Scientist: An arginine stands out from a helix of the Veg protein, our target, at a site with several acidic residues. The binder is an antibody Fv, numbered sequentially along each chain.

Target: MARNALLDIKRSLDGHIGERILLKANGGRRKTVERSGILEETYPSVFVVKLDDDQLFERVSYSYADILTETVELTVCRENEHIRITFVQQ

Starting antibody: VH: QVQLVESGGGVVQPGRSLRLSCASSGFTVSDYNMHWVRQPPGKGLEWVAFIMARTGRQYYSDSVKGRFTISRDNSKNTVYLQMNSLRAEDTALYYCARESWSGGKPIGFAYWGQGTLVTVSS VL: EIVLTQSPSSLSASVQDRVTITCRASQVVSLWLAWFQQKPGKAPKLLIYAISNLQSGVPSRFRGSGSGTDFTLTISSLQPEDFATYYCQQLLSLRSTFGGGTKVDIK

Backbone model:
């Protein structure tokens, strides 16, 4: 069950490589870190985002488990729609 | 209306080259994973190659890697398959297919062309 | 490479029969299994995606099921227009693959 959920999350992100995304990381102590950038790569265990920083070509990575547990919320941002990537129930 | 039209097939001798085209309309070709799938006469479907949406990364089946090149011309909304060093076993009807998505949910290959026939014979 | 093995390779059936076709994957493909119908001289037509979702315009007599590595396409009451060849496809890998096909003939 959980292993299949991680595969499904990865496959959903695979289809969005090169798209603009918004990340909301739920940091403890009531702090939410919001980042935006381009989904650059989906490795077997983690995905990588190239951030929109003006001065830095900074990259961050998150695990697919972070999506599953909702520790990180990922939204694909298109001109006409926003698509929240979440666990697909079976 | 989504439409895919393959062209460029023909009869060629082994070792020669052909270039197939998939002229696309009703959508922007660079927004989708675009695939070539072939079917030898009387046989099943075989995935050949795809070019990734946006990034243009290219992926090939083992049977064609090193001989075939998939590419895309966004200004013509067209995908190409350059086929070099053709062999008899490359004889097939070549389809172009669009990998489709709806709201982040992959639908798969919902749109196909009618195919273009490639015959490789002495 | 993920190999899909379809069974049977062919079958004969009568109109209104229940038809069951299987697809077994060499590795887990999770949800990313699709089914296609193909008639002679025509491009493949998507029937079912993500194991069990009916593509728009596909009759409800078609049903997909399964999980992990073992998948089934069922036609609950075969109609004259259903005589065709059926293929499964996995989309988990970037290098997608198809099953060998199952031809459904009139008995």

How do they meet?

Colleague: All structures and binding effects here come from computer modelling, not measurement. That arginine, target R11, forms a salt bridge with heavy-chain E99 and a hydrogen bond with the backbone of light-chain L91. Light-chain S30 and W32 hydrogen-bond to target D8, while heavy-chain R54 and R57 pair with target E19 and E41.

Scientist: What happens with heavy-chain E to N at position 99 and G to K at 103?

Colleague: Predicted affinity decreases sharply. No reliable pose emerges, so the new contacts are unknown. Neutral asparagine cannot keep the salt bridge to target R11, and lysine adds bulk near target I83; either could matter.

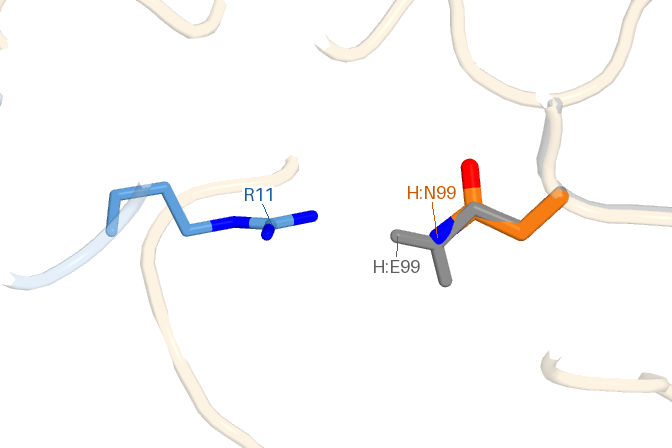
Heavy-chain E to N at 99 beside target R11, overlaid on the earlier pose, with the old side chain gray, the new orange and the target blue. Here and below, any dashes link polar atoms that lie close in one sampled model; the text goes by what most predictions agree on, which may be fewer bonds.

Scientist: And heavy-chain G to L at 104, with light-chain L to F at 31 and L to V at 92?

Colleague: The modelled interaction gets weaker. The new leucine reaches target I83 and I85, and valine meets target L7. Phenylalanine, however, gives up target V88 and Q90, which may outweigh those gains.

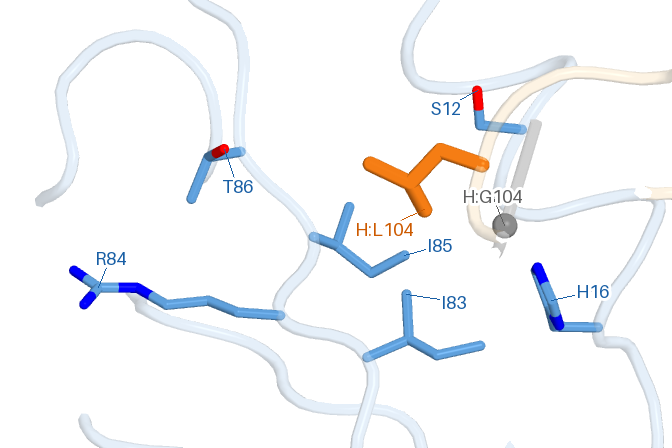
Heavy-chain G to L at 104, near target S12, I83 and I85.

Scientist: What about heavy-chain R to H at 57 and light-chain L to D at 31?

Colleague: They are predicted to destabilize the complex severely, leaving its arrangement uncertain. Histidine probably forfeits the salt bridge to target E41, and aspartate could repel target D8.

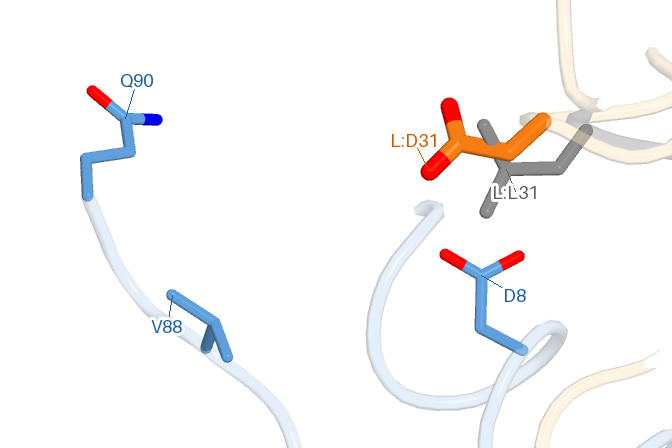
Light-chain L to D at 31, with target D8, V88 and Q90.

Scientist: Take heavy-chain R to M at 54, plus light-chain S to T at 30 and L to F at 31.

Colleague: That trial is predicted to impair binding greatly, again without a dependable structure. Methionine lacks the charge and hydrogen-bond donors that arginine offers target E19 and the target backbone at G15 and I17, though the other mutations may contribute.

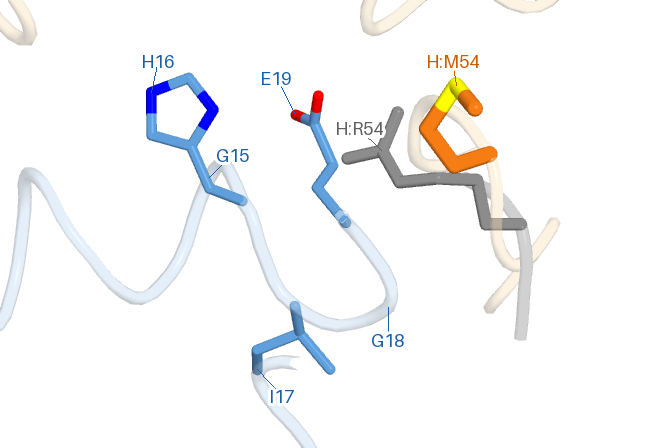
Heavy-chain R to M at 54, along target G15 through E19.

Scientist: And heavy-chain P to L at 106 alone?

Colleague: Predicted affinity increases, making this the running best. Proline has no lasting contact, and leucine only grazes target R11. The benefit may be indirect: heavy-chain W101 leaves that arginine, while the backbone of light-chain L92 gains a hydrogen bond to it.

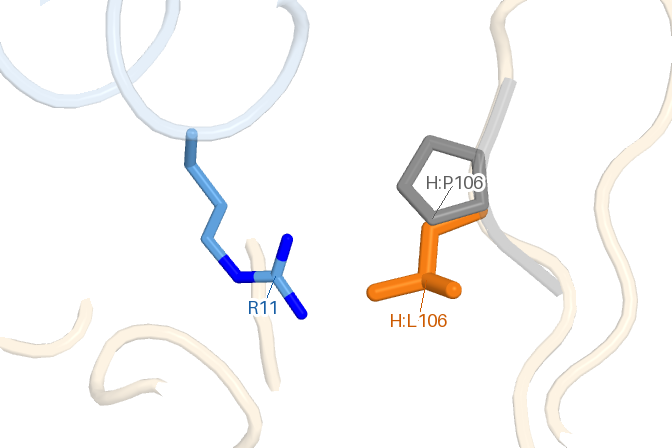
Heavy-chain P to L at 106, beside target R11.

Scientist: From there, heavy-chain Y to K at 32 and W to Y at 101, with light-chain L to F at 92?

Colleague: The modelled interaction gets much weaker. Lysine approaches positively charged target R78, tyrosine trades target S12 and G15 for H16, and phenylalanine meets target L7. Perhaps more important, heavy-chain E99 loses its salt bridge and heavy-chain R54 its bonds to the target backbone.

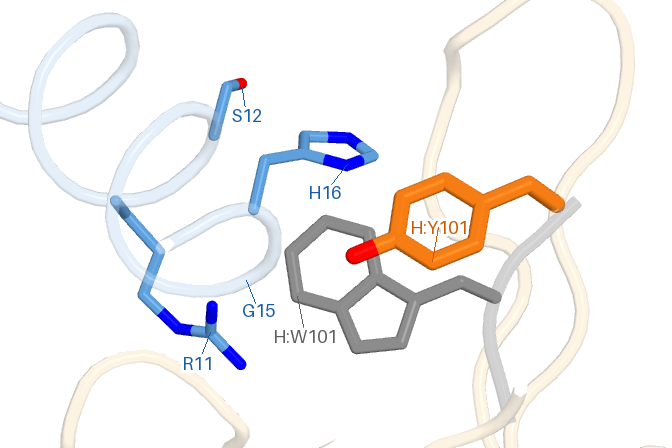
Heavy-chain W to Y at 101, with target S12, G15 and H16.

Scientist: What of light-chain L to I at 31, L to Y at 92 and L to N at 94?

Colleague: Predicted affinity decreases steeply. The antibody sits differently, with these positions leaving target D8, R11 and D14 for I17, R59, K50 and E58. The new contacts apparently cannot replace those on the helix.

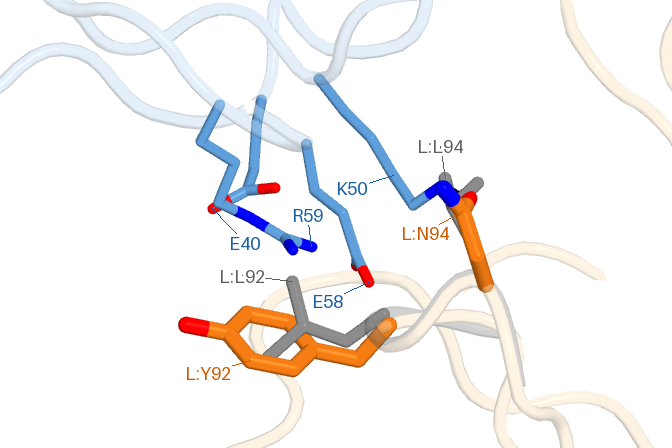
Light-chain L to Y at 92 and L to N at 94 near target K50, E58 and R59, with the old binder overlaid on the new pose.

Scientist: Heavy-chain M to Q at 52, with light-chain W to F at 32?

Colleague: This pair is predicted to impair binding severely. Both positions keep their packing, but phenylalanine lacks the ring NH that bonds to target D8, and light-chain L92 loses its bond to target R11. Aromatic bulk alone seems insufficient.

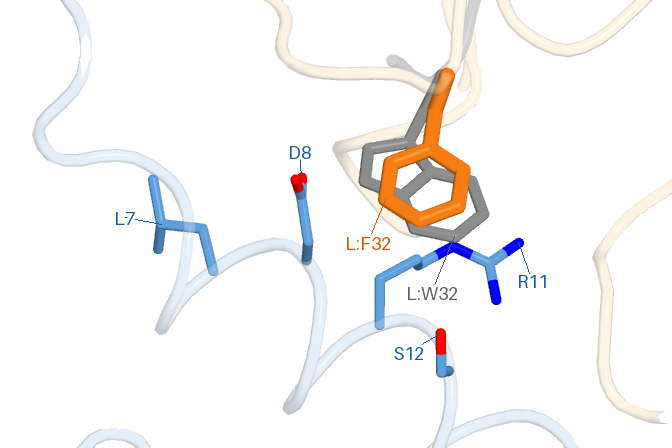
Light-chain W to F at 32, beside target D8 and R11.

Scientist: How about heavy-chain W to Y at 101 and G to P at 104, with light-chain L to F at 92?

Colleague: They are predicted to destabilize the complex. The new residues rest against target H16, V88 and L7, respectively. But the heavy-chain E99 salt bridge and the bonds from heavy-chain R54 to the target backbone disappear again, plausibly costing more.

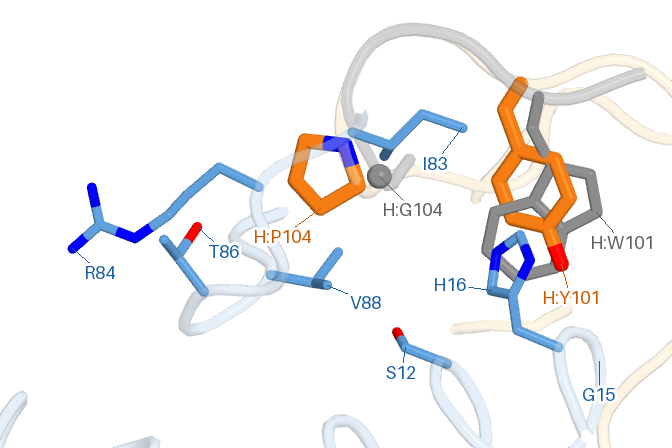
Heavy-chain W to Y at 101 and G to P at 104 near target H16 and V88, with the old binder overlaid on the new pose.

Scientist: And heavy-chain T to G at 55 with G to P at 104?

Colleague: The modelled interaction gets stronger, and both join the running best. Glycine gives up threonine's packing against target I17, and the pose shifts. Proline settles against target I85 and V88, with a backbone hydrogen bond to target S12. Heavy-chain R54 releases the target backbone, but heavy-chain N33 bonds to target G15 and heavy-chain E99 keeps its bridge. Removing threonine may give the antibody room to adjust.

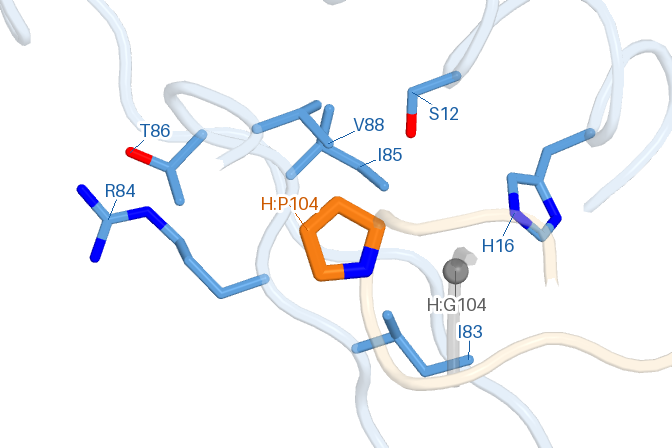
Heavy-chain G to P at 104, with target S12, I85 and V88.

Scientist: Now heavy-chain W to Y at 101 and I to V at 107, with light-chain L to F at 92?

Colleague: Together they are predicted to stabilize the complex, so all carry forward. Tyrosine hydrogen-bonds to target H16 and leans on target I83. Phenylalanine keeps leucine's contacts with target L7 and R11, while valine makes no steady contact. Both aromatic mutations also appear in losing trials, so their value probably depends on their surroundings.

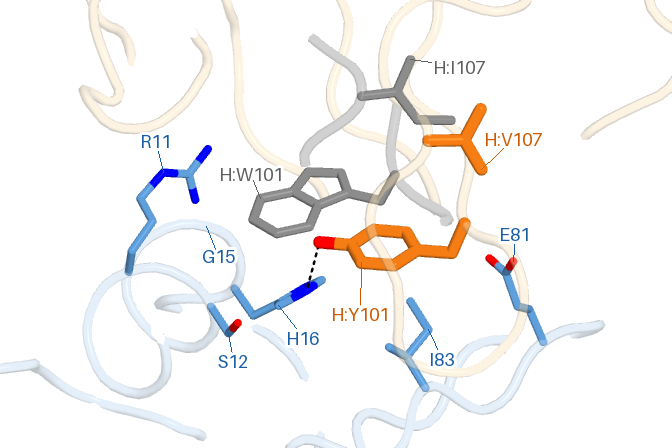
Heavy-chain W to Y at 101 and I to V at 107, with target H16 and I83.

Scientist: Light-chain L to F at 94?

Colleague: Predicted affinity decreases. Leucine touches target R11 and D14, whereas phenylalanine keeps only the latter, and heavy-chain Y101 loses its hydrogen bond. The rigid ring may fit the helix less well.

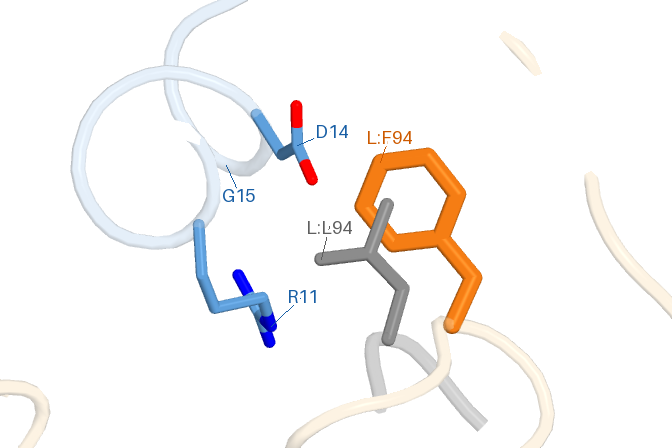
Light-chain L to F at 94, near target R11 and D14.

Scientist: Heavy-chain M to Q at 52, on its own?

Colleague: Predicted affinity is essentially unchanged, and the running best stays. Packing against target G15, H16 and I17 gives way to hydrogen bonds with the target backbone at D14 and G15, apparently an even trade. This hints that the earlier pair suffers from losing light-chain W32, although the background differs.

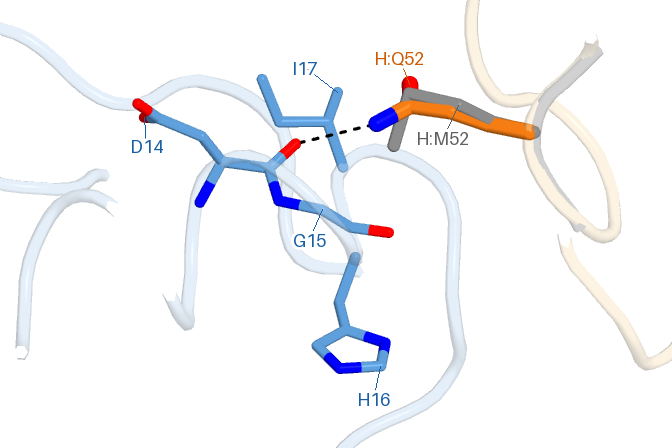
Heavy-chain M to Q at 52, along target D14 through I17.

Scientist: Heavy-chain A to S at 53, with light-chain L to V at 91 and F to R at 92?

Colleague: The modelled interaction gets far weaker. Serine adds a hydrogen bond to target E19, valine keeps the backbone bond to target R11, and arginine pairs with target D8. Lost packing against target L7 and R11 may matter, but the contacts hardly explain so large a drop.

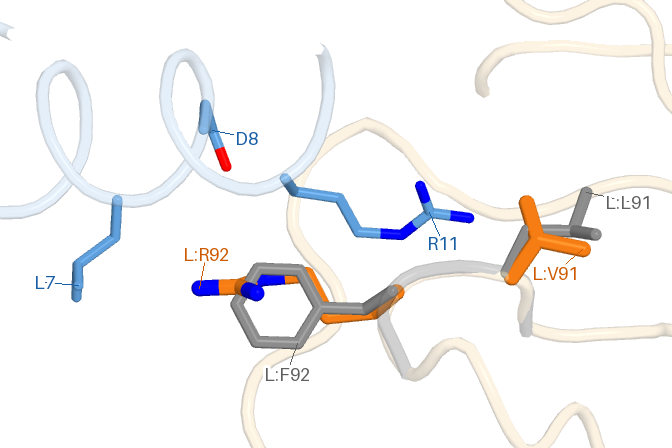
Light-chain F to R at 92 and L to V at 91, with target L7, D8 and R11.

Scientist: Heavy-chain Y to K at 32 and M to L at 52, with light-chain L to Y at 31?

Colleague: This combination is predicted to improve binding and becomes the running best. Lysine is again near target R78, but now forms a salt bridge with target E81 that may offset the repulsion. Leucine keeps target G15 and I17 covered, and tyrosine extends from target D8 to V88 and Q90. No single mutation can take the credit.

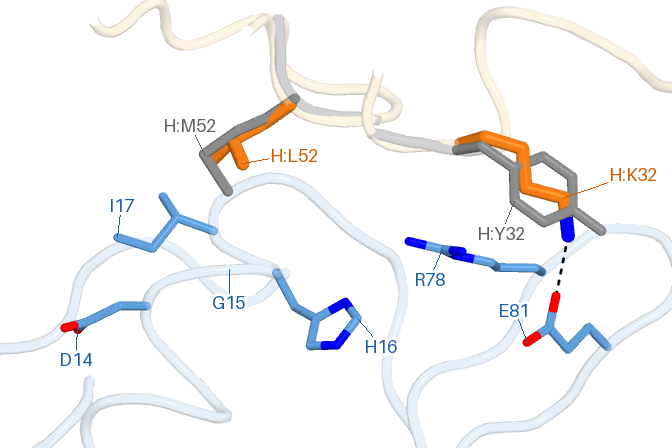
Heavy-chain M to L at 52 and Y to K at 32, with target G15, I17, R78 and E81.

Scientist: Where does that leave the design?

Colleague: This is the overall best, with predicted binding far stronger than at the start: VH: QVQLVESGGGVVQPGRSLRLSCASSGFTVSDKNMHWVRQPPGKGLEWVAFILARGGRQYYSDSVKGRFTISRDNSKNTVYLQMNSLRAEDTALYYCARESYSGPKLVGFAYWGQGTLVTVSS VL: EIVLTQSPSSLSASVQDRVTITCRASQVVSYWLAWFQQKPGKAPKLLIYAISNLQSGVPSRFRGSGSGTDFTLTISSLQPEDFATYYCQQLFSLRSTFGGGTKVDIK

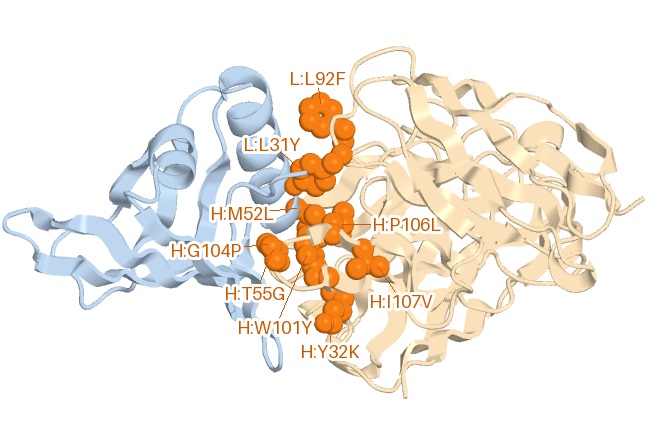
The whole final complex, with the target pale blue, the binder pale orange and side chains that differ from the start as orange spheres.

Scientist: So what does this target want?

Colleague: The predictions favor surrounding its helix. Target D8 takes hydrogen bonds from light-chain S30 and W32, with light-chain Y31 alongside. Target R11 takes backbone bonds from light-chain 91 and 92, and nonpolar packing from light-chain F92 and L94. Heavy-chain L106 seems to help indirectly.

Further along, they favor heavy-chain Y101 at target H16, heavy-chain P104 near target V88 in combination with heavy-chain G55, and positive heavy-chain residues at 32, 54 and 57 facing target glutamates. Heavy-chain 52 accepts either packing or hydrogen bonding.

They disfavor phenylalanine at light-chain 94. Less certainly, because those mutations come in groups, they argue against an acid beside target D8, arginine at light-chain 92, and giving up light-chain W32 or the charges at heavy-chain 54, 57 and 99.